# Review of a minibinder for a bacterial CN hydrolase domain-containing protein

The target is a bacterial CN hydrolase domain-containing protein.

Target sequence: MPLNTIWLFWPVCSKCTPSTRPGAGFVDPKLWENRKNDPTSLRIEFDGMKGRQWLMKWLPARAYDNAVYAVFSNPIGMDDDQLKNGCSMIIDPFGDILAECRNLGDDVVSSVLVPDKLTKAGGYRYIRARRPELYRDILCKEHIPNQKISWL

Starting binder, the initial template: VYDVFLAQSDNDDDDDDDVDLFRDLANKVSADSDGDDAIVIVVTAARNSKNIKKLLRKHIREVFGLDDDDDDDDDDDDDDDGSFVFVFRLR

Structure prediction before any mutation:
Amino acid sequence: MPLNTIWLFWPVCSKCTPSTRPGAGFVDPKLWENRKNDPTSLRIEFDGMKGRQWLMKWLPARAYDNAVYAVFSNPIGMDDDQLKNGCSMIIDPFGDILAECRNLGDDVVSSVLVPDKLTKAGGYRYIRARRPELYRDILCKEHIPNQKISWL
Amino acid sequence: VYDVFLAQSDNDDDDDDDVDLFRDLANKVSADSDGDDAIVIVVTAARNSKNIKKLLRKHIREVFGLDDDDDDDDDDDDDDDGSFVFVFRLR
Repeated sequence: MPLNTIWLFWPVCSKCTPSTRPGAGFVDPKLWENRKNDPTSLRIEFDGMKGRQWLMKWLPARAYDNAVYAVFSNPIGMDDDQLKNGCSMIIDPFGDILAECRNLGDDVVSSVLVPDKLTKAGGYRYIRARRPELYRDILCKEHIPNQKISWL
Repeated sequence: VYDVFLAQSDNDDDDDDDVDLFRDLANKVSADSDGDDAIVIVVTAARNSKNIKKLLRKHIREVFGLDDDDDDDDDDDDDDDGSFVFVFRLR
């Protein structure tokens, strides 16, 4: 199985997804500190729009559209002043979750990835039918990026 | 034979026991595979790198049937490392 058929997603820059991103927001650190006494409130926050619900808007679609396995790796707990929600997971080329870290603490999951799914997923045909030449003029057009980006 | 790819924060320590465990895992998956070109991937969600490595070893032994009476809960924590992704390719 070629490794370019497995896409890795993990936080590599604290500014790539600022705290003001859709679904992101401040979370009271006491939710994490009090997780043994009130795990339900923490679960609601982690599964909501600041966490898992936001991931589910795009992550499975990336695997589906490109006929790849997608692996999302994310820490859980306090990272300086940010609460990370974990939710590490493995998605197959059909966009289905093969495994997901669900603990409100450290967790480990695994899966066996087989090449047979790569060619049976709908994205396999989409990749082979792509016409990159149609995009050249659009992708090469000059544009001026926003110089006042709030997260710089 | 296998290739292992790791994606983690930059604290790189302890590797002796992990290398042996990953070799045993690769041999087990290779022996159980029907000649397909499969990959085992393991992903974690963690804050404490020592605790997650202990859970990782336990998970691999339990899920893939690798017996070991090990023990190594010693060495406590270093600080916050990120999560890990392990990729084992059988060829």

All structures and binding effects described here are computed predictions rather than measurements.

## Mutant 1: p.Ile41Glu, p.Leu55Val and p.Arg89Lys

With p.Ile41Glu, p.Leu55Val and p.Arg89Lys, predicted binding is reduced, and the template stays. Binder Ile41, on strand 2, rests against target Val71, Ile90 and Leu113. Binder Leu55, on helix 2, meets target Asp106, while Arg89, on binder strand 3, only grazes the target. The mutant cannot be placed reliably. A charge in the hydrophobic patch is a plausible cause, although no change is isolated.

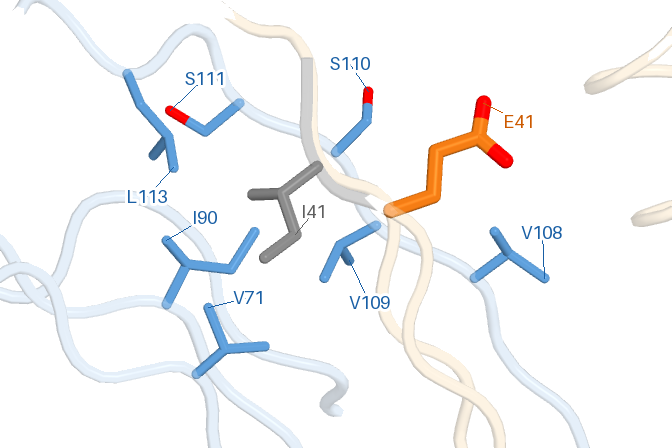
Binder change p.Ile41Glu is shown with the old side chain gray, the new one orange and target residues, including Val71, Ile90 and Leu113, blue. Throughout, dashed lines are the polar contacts of just the one model drawn; a bond that most other predictions lack is treated as absent in the text.

## Mutant 2: p.Asp20Ala and p.Ala45Ser

The changes p.Asp20Ala and p.Ala45Ser leave predicted binding essentially unchanged and are not kept. On binder strand 2, Ala45 touches target Cys101 and pairs with the backbone of target Asp107. Serine adds hydrogen bonds to target Asn74 and Ser88 and packing against Ile76 and Gly86. However, binder Arg47 loses its salt bridge to target Asp79, which may offset the gain. Binder position 20, on helix 1, makes no lasting contact in either form.

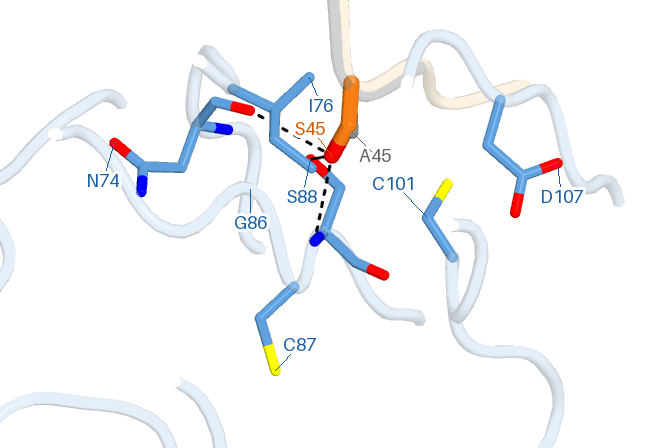
Binder change p.Ala45Ser is shown with target Asn74, Ile76, Ser88 and Cys101.

## Mutant 3: p.Val42Ile, p.Ala45Leu and p.His59Asn

The mutant carrying p.Val42Ile, p.Ala45Leu and p.His59Asn is inferior by the score and is dropped. Binder Val42, on strand 2, touches target Ser110. Binder His59, on helix 2, lies across target Val108 to Ser110 and hydrogen-bonds to that serine. No dependable complex emerges for the mutant. Leucine may fit poorly among the polar groups around position 45, or the shorter asparagine may fail to replace the histidine ring.

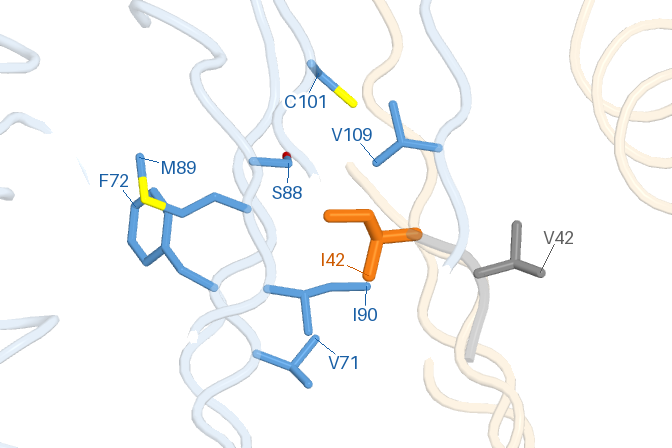
Binder change p.Val42Ile is shown with target Val71, Ser88, Ile90 and Val109.

## Mutant 4: p.Ile41Glu and p.His59Ser

Predicted binding is weaker with p.Ile41Glu and p.His59Ser, so the template stands. The model finds no convincing arrangement to replace the packing of binder Ile41 and His59. Both mutants containing Glu41 fare badly, suggesting that target Val71, Ile90 and Leu113 disfavor a carboxylate, which is costly to remove from water. Losing the histidine may also contribute.

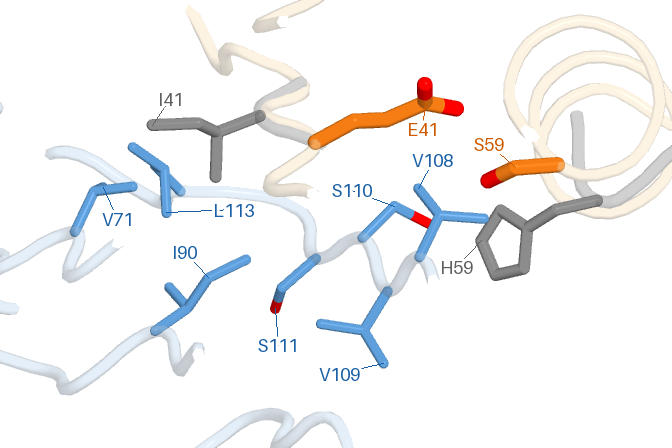
Binder changes p.Ile41Glu and p.His59Ser are shown with target Val71, Ile90, Ser110 and Leu113.

## Mutant 5: p.Val42Arg and p.Ala45Gly

Combining p.Val42Arg and p.Ala45Gly makes the design less likely to bind, by the model, and neither is retained. The old side chains touch target Ser110 and Cys101, respectively; the new contacts are uncertain because the mutant has no reliable placement. Valine favors strands and glycine adds flexibility, so the pair may loosen binder strand 2.

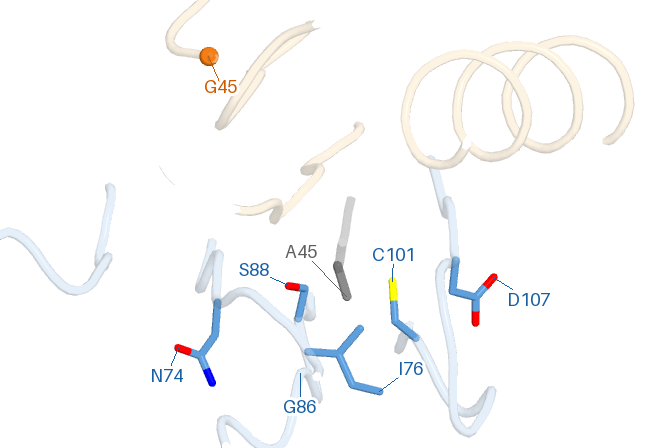
Binder change p.Ala45Gly is laid onto the template's pose, with target Ile76, Ser88, Cys101 and Asp107.

## Mutant 6: p.Val42Phe and p.Thr44Ser

After p.Val42Phe and p.Thr44Ser, predicted binding is about the same, and the template is kept. Binder Phe42 touches target Ser110 just as valine does, so the larger ring finds no new partner. Farther along the strand, binder Ser44 keeps its backbone hydrogen bond to target Ser88 but lacks threonine's packing against Val108. Both positions appear to allow some variation in size.

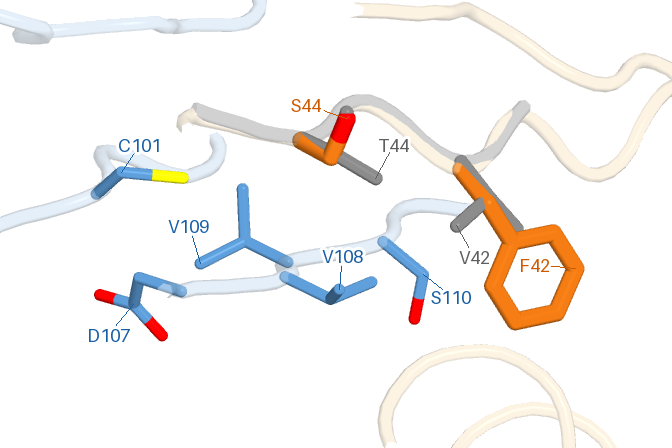
Binder changes p.Thr44Ser and p.Val42Phe are shown with target Cys101 and Asp107 to Ser110.

## Mutant 7: p.Val40Thr, p.Ala45Trp and p.Leu55His

Together, p.Val40Thr, p.Ala45Trp and p.Leu55His reduce predicted binding and are set aside. Binder Val40, on strand 2, only brushes target Ser111 and Val112, whereas binder Ala45 and Leu55 sit against target Cys101 and Asp106. Tryptophan may be too bulky for the space beside Cys101, but without a trustworthy model of the complex, any of the three could be responsible.

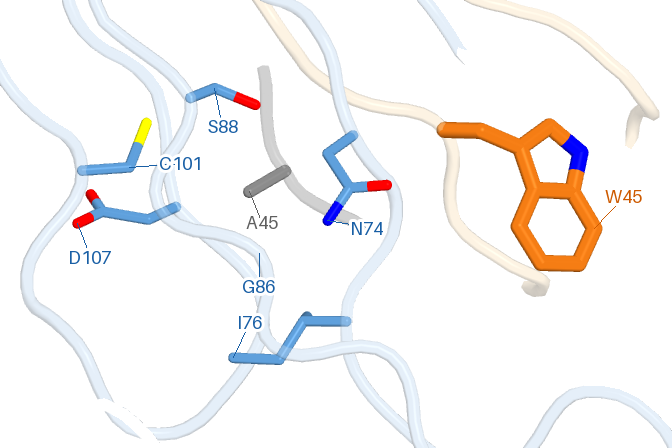
Binder change p.Ala45Trp is laid onto the template's pose, with target Ile76, Gly86, Ser88 and Cys101.

## Mutant 8: p.Ala45Asn and p.Arg47Glu

With p.Ala45Asn and p.Arg47Glu, predicted binding is improved, and this mutant becomes the template. Binder Asn45 reaches beyond alanine to target Ile76 and Gly86, and its amide hydrogen-bonds to the Cys87 and Ser88 backbones and the Ser88 side chain. In the following binder loop, Glu47 trades arginine's contacts with target Met78 and Asp79 for packing against Trp32 and a salt bridge to Arg35, although it lies near the like charge of target Asp106. Either new set of contacts could explain the gain.

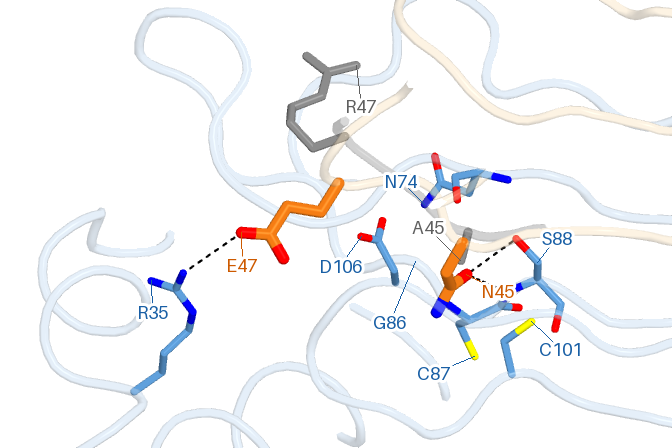
Binder changes p.Ala45Asn and p.Arg47Glu are shown with target Arg35, Cys87, Ser88 and Asp106.

## Mutant 9: p.Ile39Leu, p.Glu47Leu and p.Asn48Val

Predicted binding is far weaker with p.Ile39Leu, p.Glu47Leu and p.Asn48Val, which are discarded. On binder strand 2, Ile39 contacts target Met1 and Ile6. In the binder loop, Glu47 pairs with target Arg35, and the backbones of positions 47 and 48 bond to target Asp106. The mutant has no credible docked position. Removing the salt bridge, making the loop hydrophobic or altering the branching at position 39 could each matter.

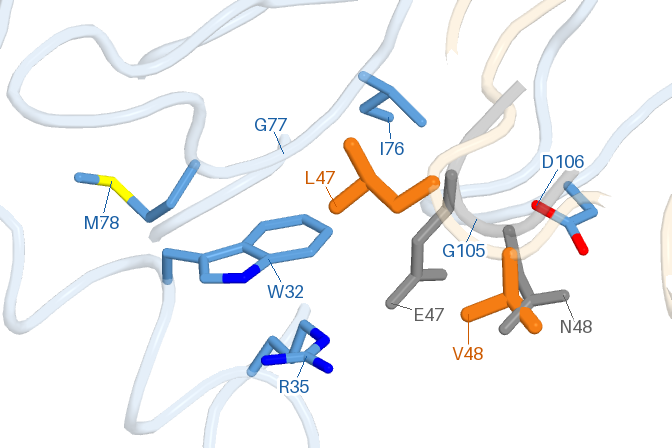
Binder changes p.Glu47Leu and p.Asn48Val are shown with target Trp32, Arg35 and Asp106.

## Mutant 10: p.Ile41Ala, p.Asn51Met and p.Ser83Gly

The mutant with p.Ile41Ala, p.Asn51Met and p.Ser83Gly is comparable by the score and is not adopted. Binder Ala41 still touches target Val71 and Leu113 but no longer reaches Ile6 or Ile90. Binder Met51, on helix 2, loses a hydrogen bond to target Asp106, and binder Gly83, on strand 3, gives up most contact with target Ser73 and Asn74. New packing elsewhere, including binder Phe5 against target Leu8, may compensate.

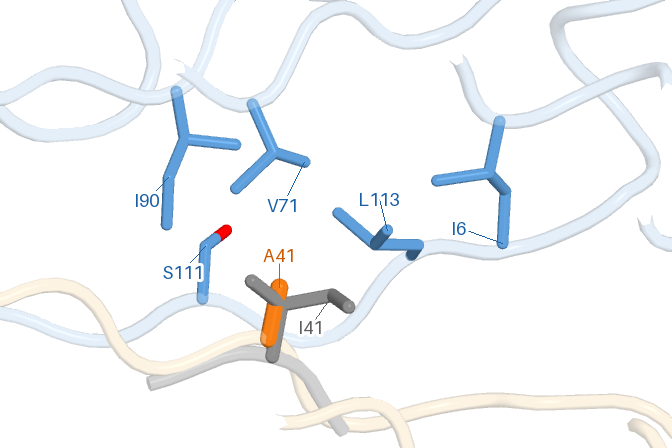
Binder change p.Ile41Ala is shown with target Ile6, Val71, Ile90 and Leu113.

## Mutant 11: p.Gly35Asp and p.Asn45Gln

The pair p.Gly35Asp and p.Asn45Gln is superior by the score and enters the template. Binder Gln45 keeps asparagine's packing partners and its bond to the target Cys87 backbone. One methylene longer, it exchanges the bonds to target Ser88 for bonds to the Asn103 and Gly105 backbones. That reach may explain the gain, but the other change cannot be excluded: binder loop residue Asp35 now skims target Val114, and nearby binder Asp37 meets target Pro115.

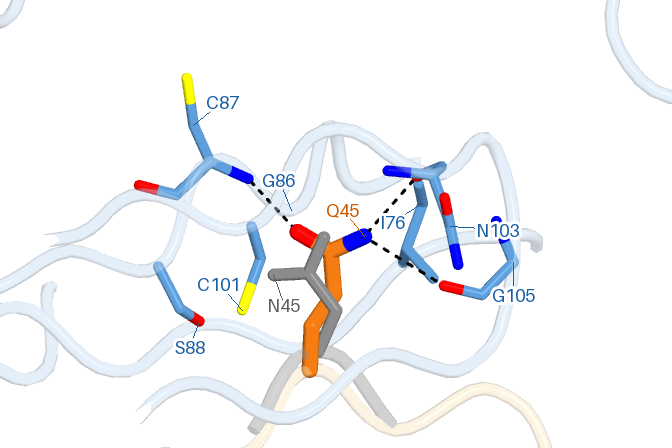
Binder change p.Asn45Gln is shown with target Cys87, Ser88, Asn103 and Gly105.

## Mutant 12: p.Glu47Leu and p.Phe64Tyr

Predicted binding is effectively unchanged by p.Glu47Leu and p.Phe64Tyr, so the template stays. Binder Leu47 loses the salt bridge to target Arg35 but keeps contact with Trp32 and Gly105 and adds Ile76. On helix 2, binder Tyr64 adds a hydrogen bond to target Ser110, which phenylalanine only touches. The salt bridge thus appears replaceable, and Leu47 alone is unlikely to explain mutant 9.

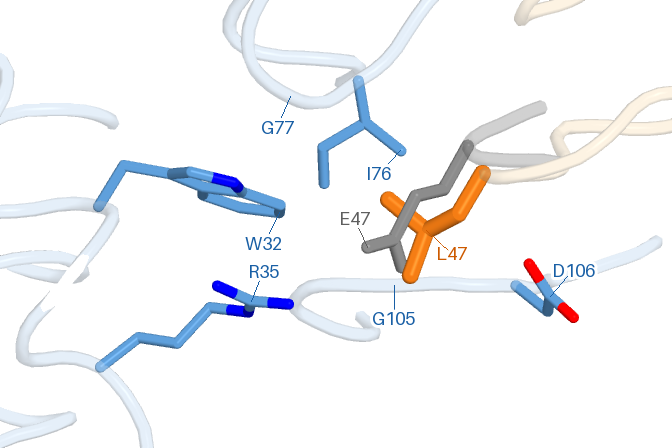
Binder change p.Glu47Leu is shown with target Trp32, Arg35, Ile76 and Gly105.

## Mutant 13: p.Val1Thr, p.Ile39Val and p.Gln45Tyr

With p.Val1Thr, p.Ile39Val and p.Gln45Tyr, the design is less likely to bind, by the model, and is not carried forward. The binder shifts on the target. Its Tyr45 loses glutamine's hydrogen bonds, instead touching target Asp106 and pairing with the Ile76 backbone. Binder Val39 loses isoleucine's hold on target Met1, Ile6 and Leu113, and binder Ile41 leaves target Val71 and Ile90. Binder position 1 remains free of steady contact. An oversized ring at position 45 may displace the strand, perhaps helped by the shorter Val39.

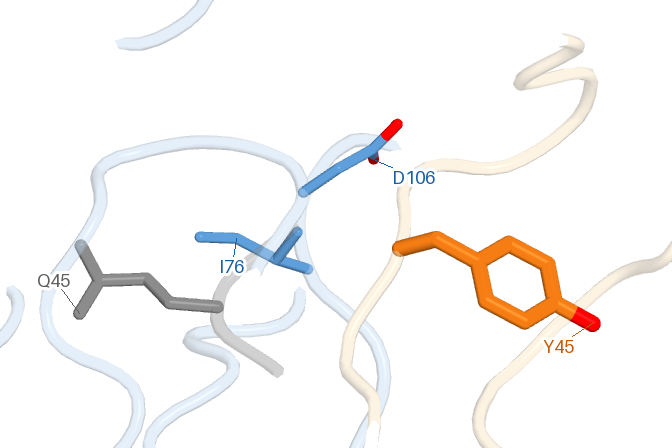
Binder change p.Gln45Tyr is shown with target Ile76 and Asp106, with the old binder laid onto the new pose.

## Mutant 14: p.Thr44Asn and p.Gln45Leu

The changes p.Thr44Asn and p.Gln45Leu greatly reduce predicted binding and are rejected. Binder Thr44 contacts target Ser88 and Val108, and binder Gln45 bonds to the target backbone at Cys87, Asn103 and Gly105. The mutant's placement is unresolved, but leucine's side chain cannot form those bonds. Asparagine also favors strands less than threonine, which may add to the loss.

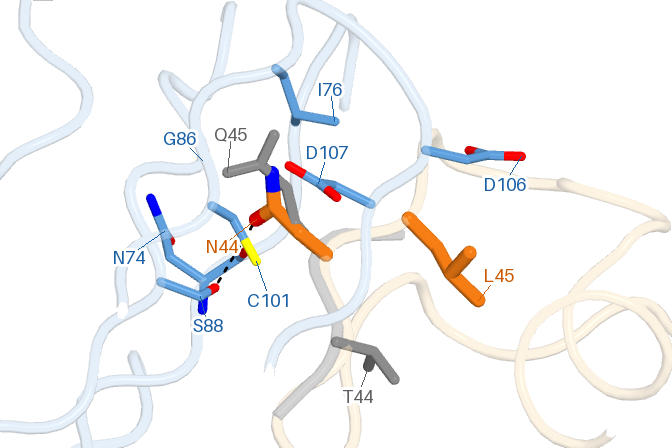
Binder changes p.Thr44Asn and p.Gln45Leu are shown with target Ile76, Ser88, Cys101 and Asp107.

## Mutant 15: p.Leu6Gln, p.Asp36Pro and p.Asp81Pro

Predicted binding is stronger with p.Leu6Gln, p.Asp36Pro and p.Asp81Pro, and all three loop changes join the template. Binder Asp81 has no stable partner, whereas Pro81 lies against the target loop from Ile76 to Asp79. Proline offers a rigid nonpolar ring and removes a negative charge near an acidic loop, a plausible source of the gain. Binder positions 6 and 36 make no lasting contact before or after, though indirect effects remain possible.

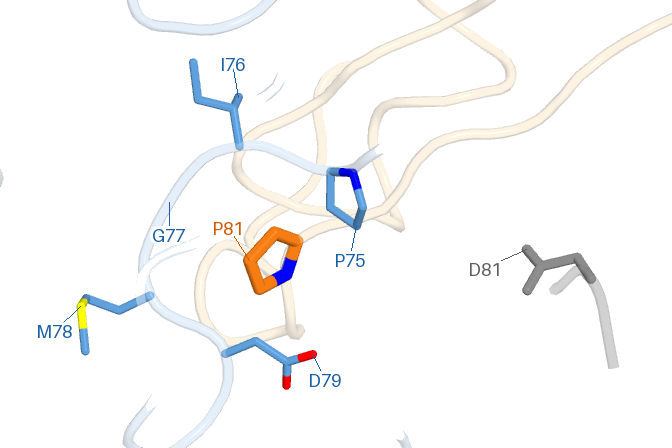
Binder change p.Asp81Pro is shown with target Pro75 to Asp79, with the old binder laid onto the new pose.

## Mutant 16: p.Val40Leu and p.Ile41Val

Introducing p.Val40Leu and p.Ile41Val makes the design more likely to bind, by the model, and it becomes the template. Binder Val41 preserves isoleucine's packing against target Val71, Ile90 and Leu113 and its backbone pairing with Ser111. Binder Leu40, like valine, makes only glancing contact. Apart from binder Ser83 settling against target Ser73, little differs, and the contacts do not clearly explain the result.

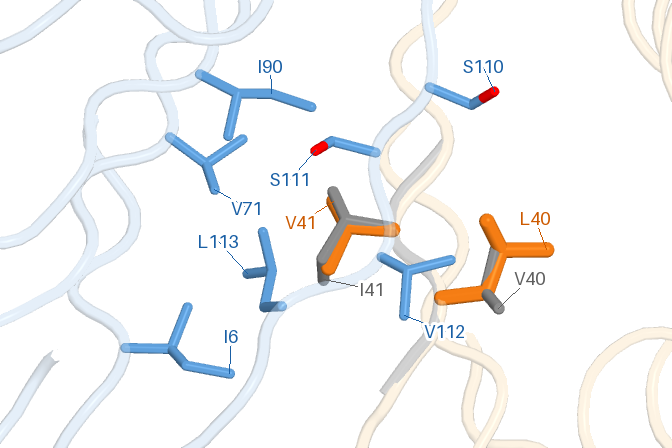
Binder changes p.Ile41Val and p.Val40Leu are shown with target Val71, Ile90 and Ser110 to Leu113.

## Mutant 17: p.Leu55Ala and p.Phe84Gly

The mutant with p.Leu55Ala and p.Phe84Gly is inferior by the score, and the template holds. Binder Leu55 covers target Asp106 and Val108, while alanine scarcely reaches Val108. Binder position 84 only grazes target Ser73 in either form, yet its neighbor Ser83 loses packing against Ser73 and a bond to the target Asn74 backbone. Both reduced helix contact and a more flexible strand 3 may contribute.

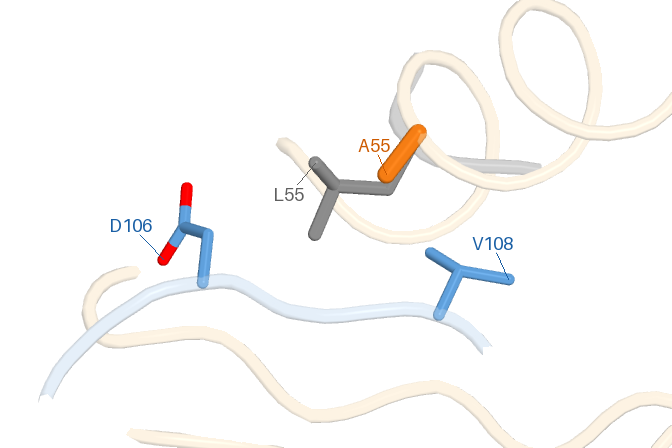
Binder change p.Leu55Ala is shown with target Asp106 and Val108.

## The resulting design and what the predictions favor

Mutant 16 is the best design overall, far superior to the start by the score and with a confidently modelled interface. It carries p.Leu6Gln, p.Gly35Asp, p.Asp36Pro, p.Val40Leu, p.Ile41Val, p.Ala45Gln, p.Arg47Glu and p.Asp81Pro.

Final binder: VYDVFQAQSDNDDDDDDDVDLFRDLANKVSADSDDPDAILVVVTQAENSKNIKKLLRKHIREVFGLDDDDDDDDDDDDDDPGSFVFVFRLR

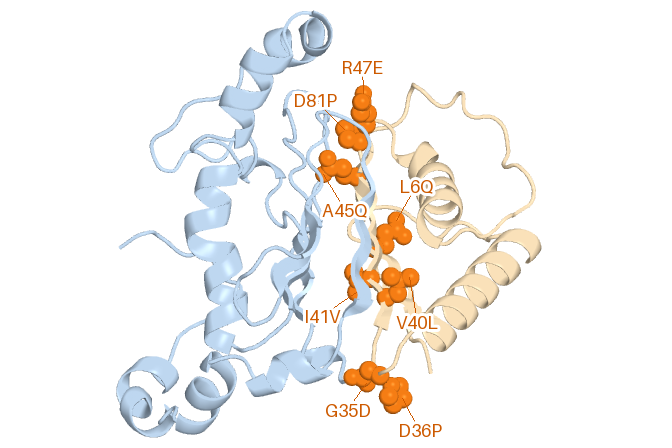
The whole final complex is shown with the target pale blue, the binder pale orange and side chains that differ from the start as orange spheres.

The predictions favor a binder strand, residues 39 to 45, whose backbone pairs with target Asp107 to Leu113. Along it, they favor keeping Ile39 and placing a nonpolar residue at 41, such as valine or isoleucine, against target Val71, Ile90 and Leu113. Binder position 45 does best with an amide, particularly glutamine, that can bond to the target backbone around Cys87 and Gly105. Binder positions 42 and 44 tolerate phenylalanine and serine, respectively.

Around this strand, the favored binder keeps Leu55 and His59 over target Asp106 to Ser110, sets Pro81 against the target loop at Ile76 to Asp79, and offers glutamate or leucine at 47 to target Trp32. The predictions argue against glutamate at binder position 41, against glycine, leucine or large aromatic rings at 45, and against trimming Leu55 and Phe84 together. Because every mutant combines changes, these single-position preferences remain inferences.